# Substitutions in a minibinder against Aeromonas TusC

The binder covered a largely helical surface of TusC, a sulfurtransferase complex subunit from Aeromonas, where leucine, methionine, proline and tyrosine side chains lie among charged residues. It was a 66-residue minibinder that met this surface mainly through its second and third helices.

Target sequence: MSKKIAFICSRGPHGHAAGREGLDALLATSAMTDELALFLIGDGVLQLVKEQQPATILQRHYAPTFKMLELYDIEEVYVCADSLAERGLTVDDLLIPVESLPRQELARRWAQCSTHISF

Starting binder sequence: ERYDNLSREEALELLKELYEEYKKDPSKIDPEILYYIGKLIEDFERNPGNEKLYRIMKRMIEYLNQ

Co-folded model of the target and the binder:
Amino acid sequence: MSKKIAFICSRGPHGHAAGREGLDALLATSAMTDELALFLIGDGVLQLVKEQQPATILQRHYAPTFKMLELYDIEEVYVCADSLAERGLTVDDLLIPVESLPRQELARRWAQCSTHISF
Amino acid sequence: ERYDNLSREEALELLKELYEEYKKDPSKIDPEILYYIGKLIEDFERNPGNEKLYRIMKRMIEYLNQ
Repeated sequence: MSKKIAFICSRGPHGHAAGREGLDALLATSAMTDELALFLIGDGVLQLVKEQQPATILQRHYAPTFKMLELYDIEEVYVCADSLAERGLTVDDLLIPVESLPRQELARRWAQCSTHISF
Repeated sequence: ERYDNLSREEALELLKELYEEYKKDPSKIDPEILYYIGKLIEDFERNPGNEKLYRIMKRMIEYLNQ
């Protein structure tokens, strides 16, 4: 994992302009290389939380972040297990199965990446 | 649908058309999705030879028409 770019997201889905610019950079980078990974920490774990809406025949609901990750085939996504627990959540609350890691292991993995982009 | 058969130019033109239609009535689409349609168009125009962006455009068109 020596050439990977680590994208570290710590902001929630109703984020600042900086959060959107970070996701833009992730998506654009993914078109040029597969050597990248997304790390969700702190409020960033909320990006993938299931949103509950009343069911209707004509209404579709989905988290925009999940859809973009899916469309762009971004497969290396890791979440901080401690951040989930601090918010009363588990991986079962997320839209997709992602690897959940303790804070220390998550940090160890992104430390192996050559470049770090936080948003 | 038959979006797999769109050429690069056809996919770009169709996605731009969808983008303009949703901008006229933004209530019909998630605003974040609309934003990313615009970014995808911009990214493809900067690198029109990119195979992954071409595939992503077709997947986005398919998603928007389901």

All structures and binding effects described here were computed predictions, plausible but never measured. Each step altered the baseline, meaning the best design up to that point, and was compared with it. Substitutions always refer to the binder.

## Step 1: K24R+Q66N

Neither K24, in binder helix 1, nor the C-terminal Q66 made lasting contact with the target. The bottom line on K24R+Q66N was essentially unchanged predicted binding, so the starting design remained the baseline. The new side chains also stayed free of the target, which probably explains the indifference.

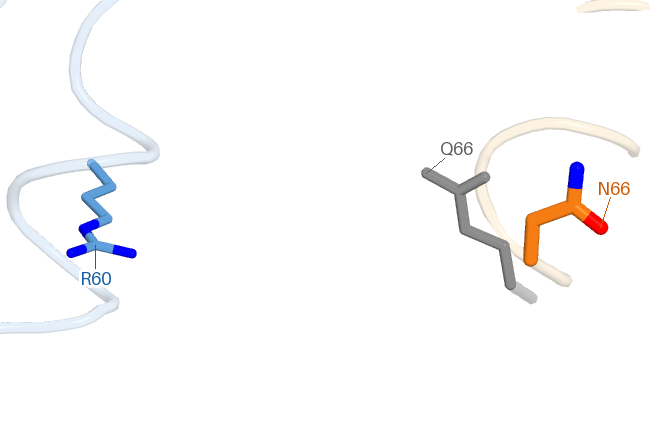
Q66N is shown with target R60, with the old side chain in gray, the new one in orange and the target residue in blue. Here and below, any dashes link polar atoms that lie close in one sampled model; only those that persist from model to model count as bonds in the text.

## Step 2: L40V+R59Y

L40, in binder helix 2, grazed target Y72. R59, in helix 3, hydrogen-bonded to the backbone of target L71 and formed a salt bridge with target D73. In the model, L40V+R59Y appeared to leave the binder far worse at binding, and it was dropped. V40 packed against target Y72 and Y59 against target L71 and D73, while binder M60 lost target M68. Tyrosine cannot replace arginine's charge, a plausible cause, although the valine may have contributed.

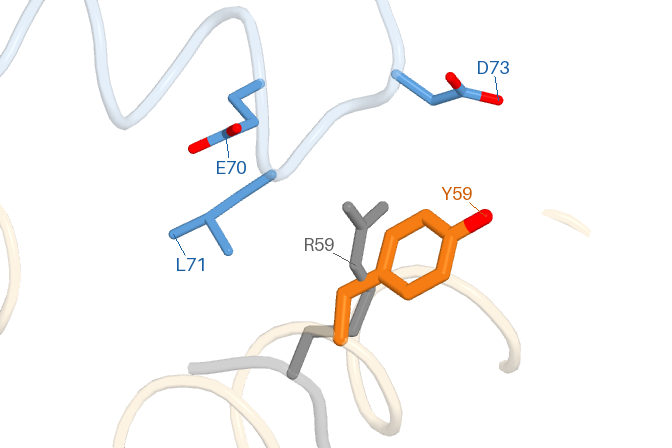
R59Y is shown with target E70, L71 and D73.

## Step 3: D30V+L40I

D30, in a binder loop, lightly touched target Y62 and P64, as L40 did target Y72. Variant D30V+L40I was predicted to be affinity-preserving, and the baseline stood. V30 had no stable partner, and I40 still only grazed target Y72. Binder E32 lost its salt bridge to target R20, suggesting that this pairing was dispensable here.

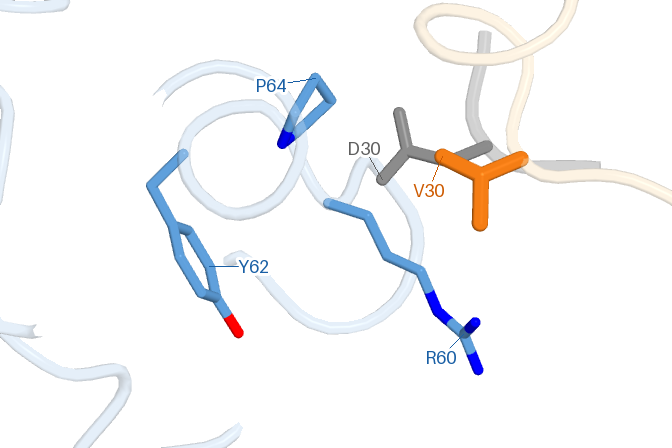
D30V is shown with target R60, Y62 and P64.

## Step 4: E32S+Y35Q

In binder helix 2, E32 paired with target R20 and rested on target P64, while Y35 lay against target R20 and D24 and hydrogen-bonded to the latter. The net prediction for E32S+Y35Q was poorer binding, and it was not kept. Both new residues hydrogen-bonded to target R20, and S32 also bonded to the backbone of target H61. These polar contacts apparently could not replace the packing of the larger side chains.

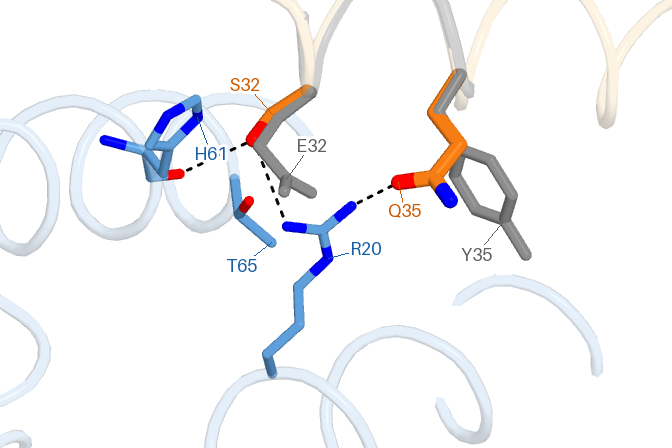
E32S+Y35Q is shown with target R20, H61 and T65, with the old binder overlaid on the new pose.

## Step 5: Y36R+Y63W

Y36, in binder helix 2, sat against target L23, L27 and M68. Y63, in helix 3, contacted target Y62 and K67, with a hydrogen bond to the former. As modelled, Y36R+Y63W left the binder better at binding the target, and it became the baseline.

R36 retained the hydrophobic contacts and added a salt bridge with target D24 and a hydrogen bond to the backbone of target R20, despite that residue's like charge. W63 kept only target K67. Arginine's long stem and charged tip seem suited to a nonpolar patch beside an acid, but neither substitution was tested alone.

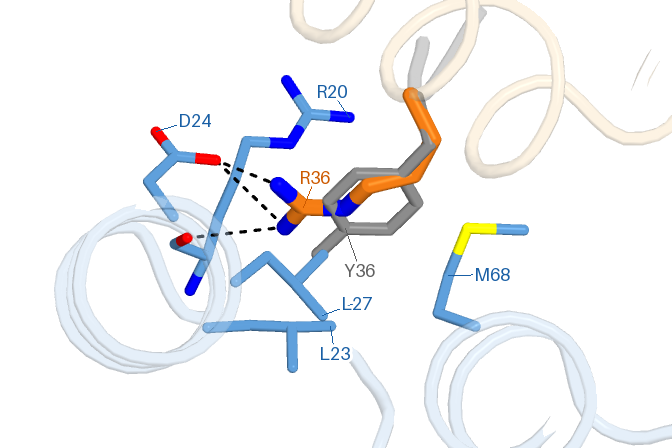
Y36R is shown with target R20, L23, D24, L27 and M68.

## Step 6: I33F+L40W

In binder helix 2, I33 rested on target P64 and L40 skimmed target Y72. Variant I33F+L40W was computed to be affinity-lowering and was set aside. F33 lay against target A63, M68 and L71 instead, while W40 gained nothing. Binder M60 lost target M68, and binder R59 lost its packing on target L71 and a hydrogen bond to the backbone of target E70. The combined bulk may have disturbed the seating of helix 3.

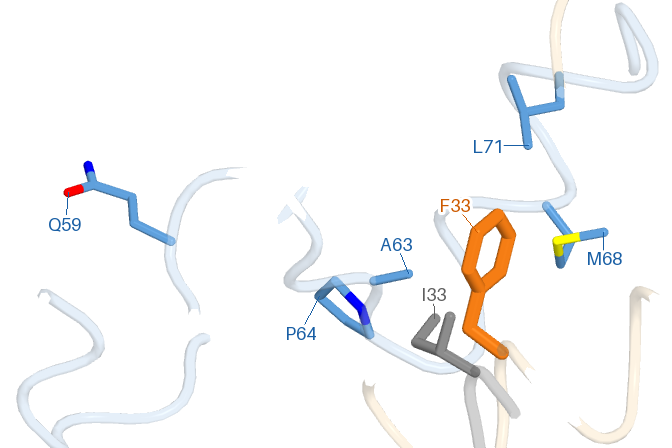
I33F is shown with target Q59, A63, P64, M68 and L71.

## Step 7: E32D+M60Q

Binder E32 engaged target R20 and P64, and M60, in helix 3, packed against target M68 and L71. The bottom line on E32D+M60Q was much poorer predicted binding, so the baseline held. D32 kept the salt bridge and hydrogen-bonded to target T65 but no longer rested on the proline, and Q60 only brushed methionine's former partners. Shorter reach at position 32 and a polar amide facing nonpolar side chains could both have been costly.

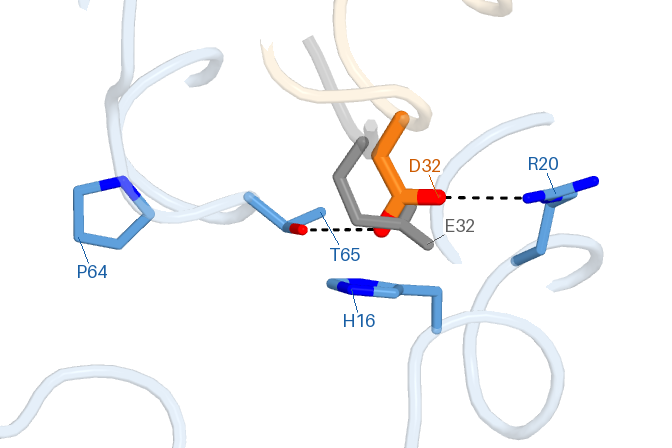
E32D is shown with target H16, R20, P64 and T65.

## Step 8: L40V+L64F

Binder L40 made marginal contact with target Y72, and L64, in helix 3, had no stable target partner. In the model, L40V+L64F appeared to weaken binding, and it was discarded. V40 and F64 only grazed target Y72 and H61, respectively, and binder K52 gained a hydrogen bond to target S30. These contacts did not explain the decline.

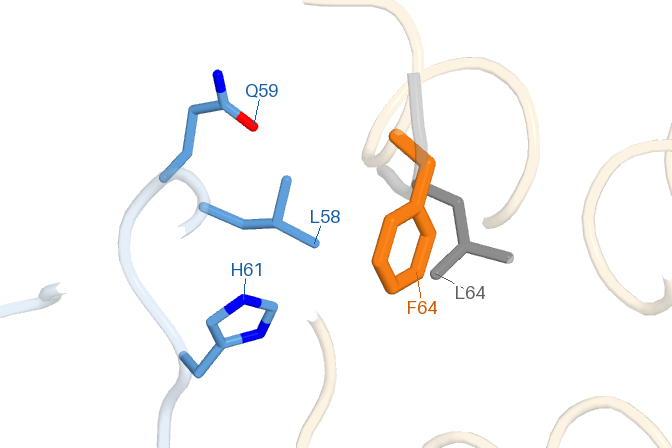
L64F is shown with target L58, Q59 and H61.

## Step 9: I33V+M60I

Binder I33 touched target P64, while binder M60 spanned target M68 and L71. Variant I33V+M60I was predicted to be affinity-lowering and was not retained. V33 met target A63 instead, I60 reached only target L71, and binder E32 came off target P64. Both replacements were hydrophobic, so side-chain length and shape probably mattered too.

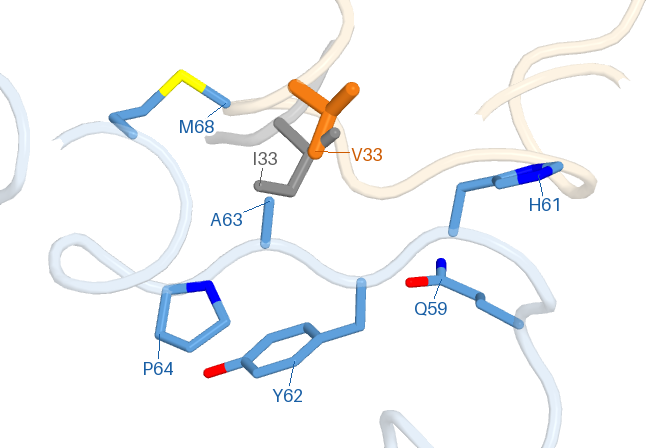
I33V is shown with target Q59, H61, Y62, A63, P64 and M68.

## Step 10: I33F+I56V

Binder I33 lay on target P64, and I56, in helix 3, on target Y72. Overall, I33F+I56V left predicted binding about the same, and the baseline was unchanged. F33 kept target P64 this time and added target K67 and M68, while V56 still met target Y72. Phenylalanine could thus be accommodated, hinting that the decline in step 6 involved L40W or that particular combination.

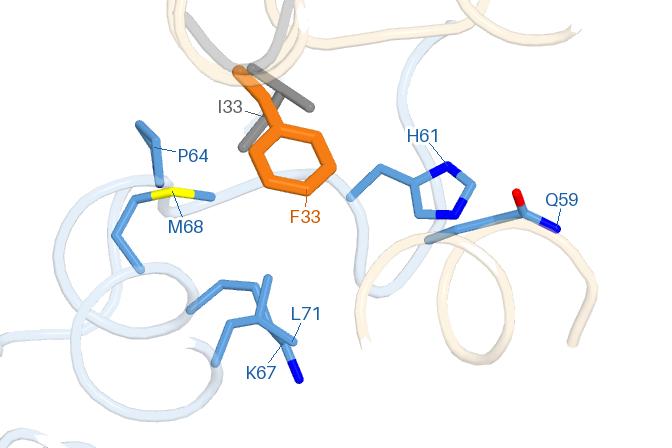
I33F is shown with target Q59, H61, P64, K67, M68 and L71.

## Step 11: Y35R+R59H

Binder Y35 contacted target R20 and D24. Binder R59 paired with target D73, leaned on target L71 and hydrogen-bonded to the target backbone at E70 and L71. As modelled, Y35R+R59H left the binder worse at binding, and it was dropped. R35 formed a salt bridge with target D24 but sat against the like-charged target R20, and H59 scarcely reached target L71 and D73. Charge repulsion and the loss of arginine's reach at position 59 were both plausible causes.

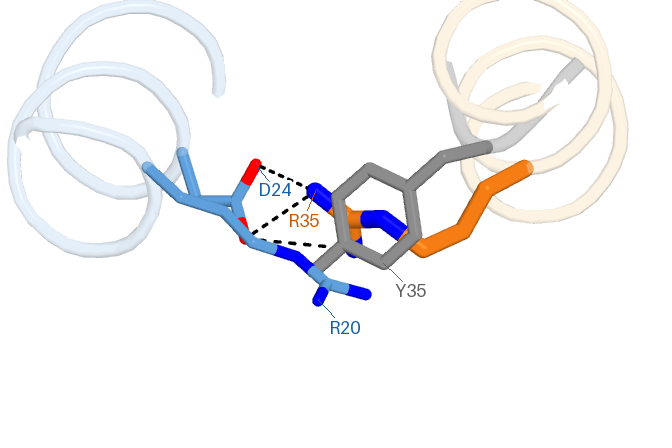
Y35R is shown with target R20 and D24.

## Step 12: Y22M+E32W

Y22, in binder helix 1, had no persistent target contact, whereas E32 paired with target R20 and packed against target P64. Variant Y22M+E32W was computed to be affinity-preserving and did not replace the baseline. M22 stayed off the target, the pose shifted, and W32 lay across target R20, L23, P64 and M68. Broader packing may have offset the missing salt bridge.

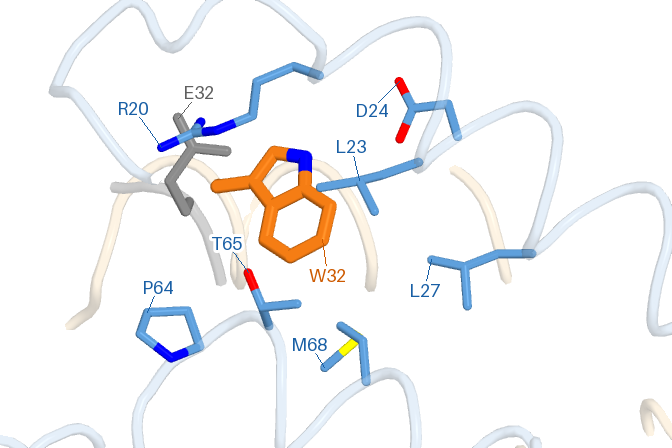
E32W is shown with target R20, L23, D24, L27, P64, T65 and M68.

## Step 13: I56W+N65D

In binder helix 3, I56 touched only target Y72, and N65 made no lasting target contact. The bottom line on I56W+N65D was improved predicted binding, and both substitutions were carried forward.

W56 spread over target S30, A31, L71 and Y72 and hydrogen-bonded to target D73. The pose shifted, bringing binder E32 against target Y62 and T65 and taking binder R36 off target L23 and M68. An indole offers a broad face and a hydrogen-bond donor, which probably suited this site. D65 had no target partner, although an indirect contribution could not be excluded.

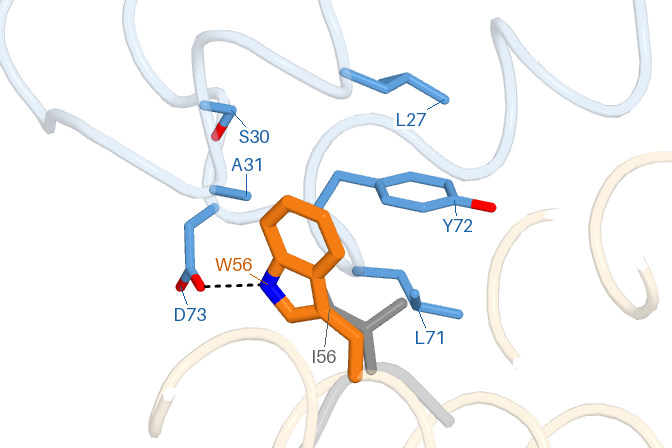
I56W is shown with target L27, S30, A31, L71, Y72 and D73.

## Step 14: I33Q+Y35L

Binder I33 rested on target P64, and binder Y35 lay against target R20 and D24, hydrogen-bonding to the acid. In the model, I33Q+Y35L appeared to leave the binder much worse at binding, and it was rejected. Q33 met target M68 instead, L35 had no stable partner, and binder E32 lost its packing on target Y62, P64 and T65. Together the substitutions seem to have loosened this end of helix 2.

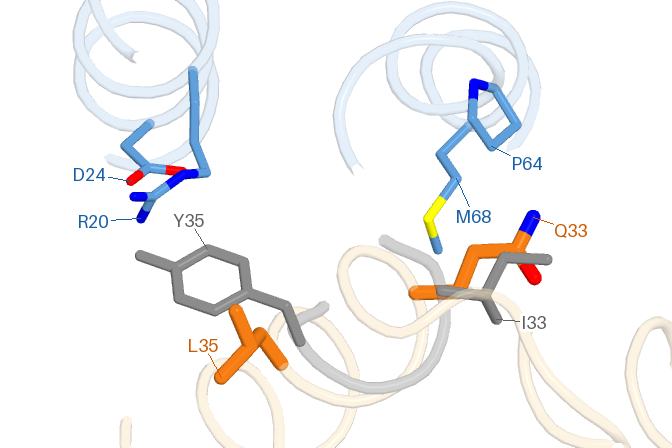
I33Q+Y35L is shown with target R20, D24, P64 and M68.

## Step 15: E1S+N5G

E1 and N5, in the binder's N-terminal loop, had no persistent contact with the target. Variant E1S+N5G was predicted to be affinity-enhancing and became the baseline. Neither S1 nor G5 engaged the target, so the contacts offered no explanation.

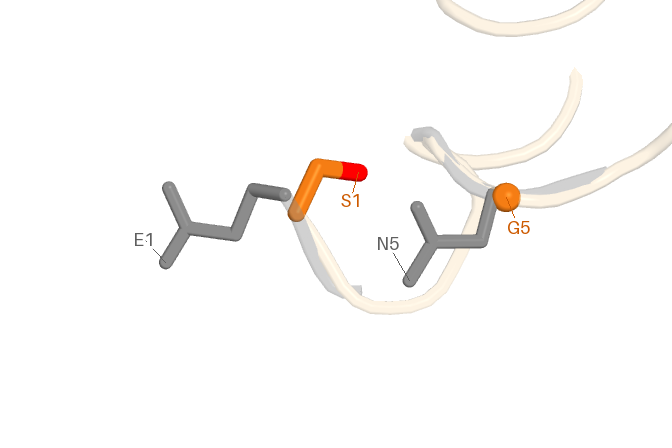
E1S+N5G is shown, with no target residue near enough to be drawn.

## Step 16: E32R+R59Y

Binder E32 paired with target R20 and packed against target H61, Y62, P64 and T65, hydrogen-bonding to the last. Binder R59 held target L71 and D73. The net prediction for E32R+R59Y was far poorer binding, and it was not kept. The binder could not be placed reliably, so no new contacts could be assigned. A positive charge facing target R20, together with the loss of one facing target D73, may have undermined both helices' attachment.

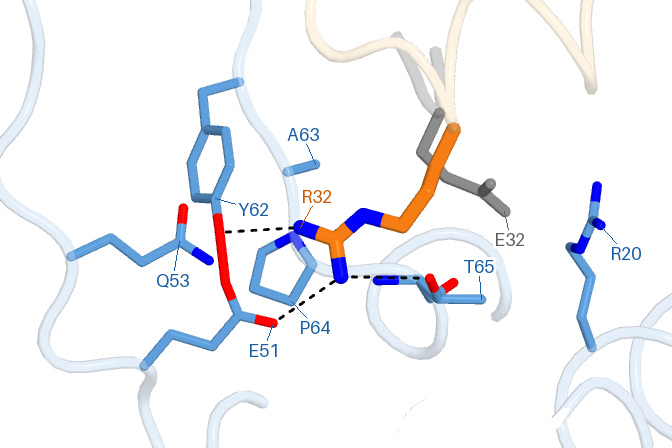
E32R is shown with target R20, E51, Q53, Y62, A63, P64 and T65.

## The resulting design: E1S+N5G+Y36R+I56W+Y63W+N65D

The best design combined steps 5, 13 and 15. It was predicted to bind far better than the starting design, and its interface was modelled with confidence.

Final binder sequence: SRYDGLSREEALELLKELYEEYKKDPSKIDPEILYRIGKLIEDFERNPGNEKLYRWMKRMIEWLDQ

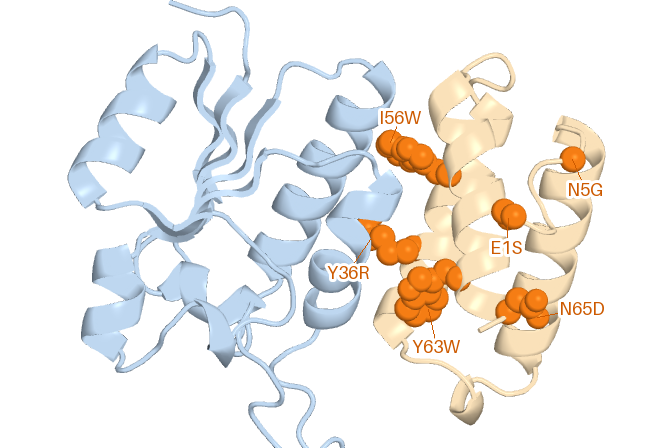
The whole final complex is shown with the target in pale blue, the binder in pale orange and the side chains changed from the start as orange spheres.

## What the predictions favored

Because substitutions came in pairs, the preferences at single positions are inferences. On binder helix 3, the predictions favored tryptophan at 56 against target S30, A31, L71 and Y72, arginine at 59 to reach target D73 and the backbone of L71, and methionine at 60 against target M68, which binder W63 also covered. Binder N50 and L53 met target A31, while binder K52 and R55 supplied positive charges for target D34 and D73, respectively.

On helix 2, they favored arginine at 36 between target D24 and L27, tyrosine at 35 against target R20 and D24, and a hydrophobic residue at 33 that stayed on target P64. Position 32 also appeared to need enough length to reach that proline, with glutamate retained and tryptophan tolerated.

The predictions disfavored variants carrying serine, aspartate or arginine at 32, valine or glutamine at 33, valine or tryptophan at 40, or any tested replacement of binder Y35, R59 or M60.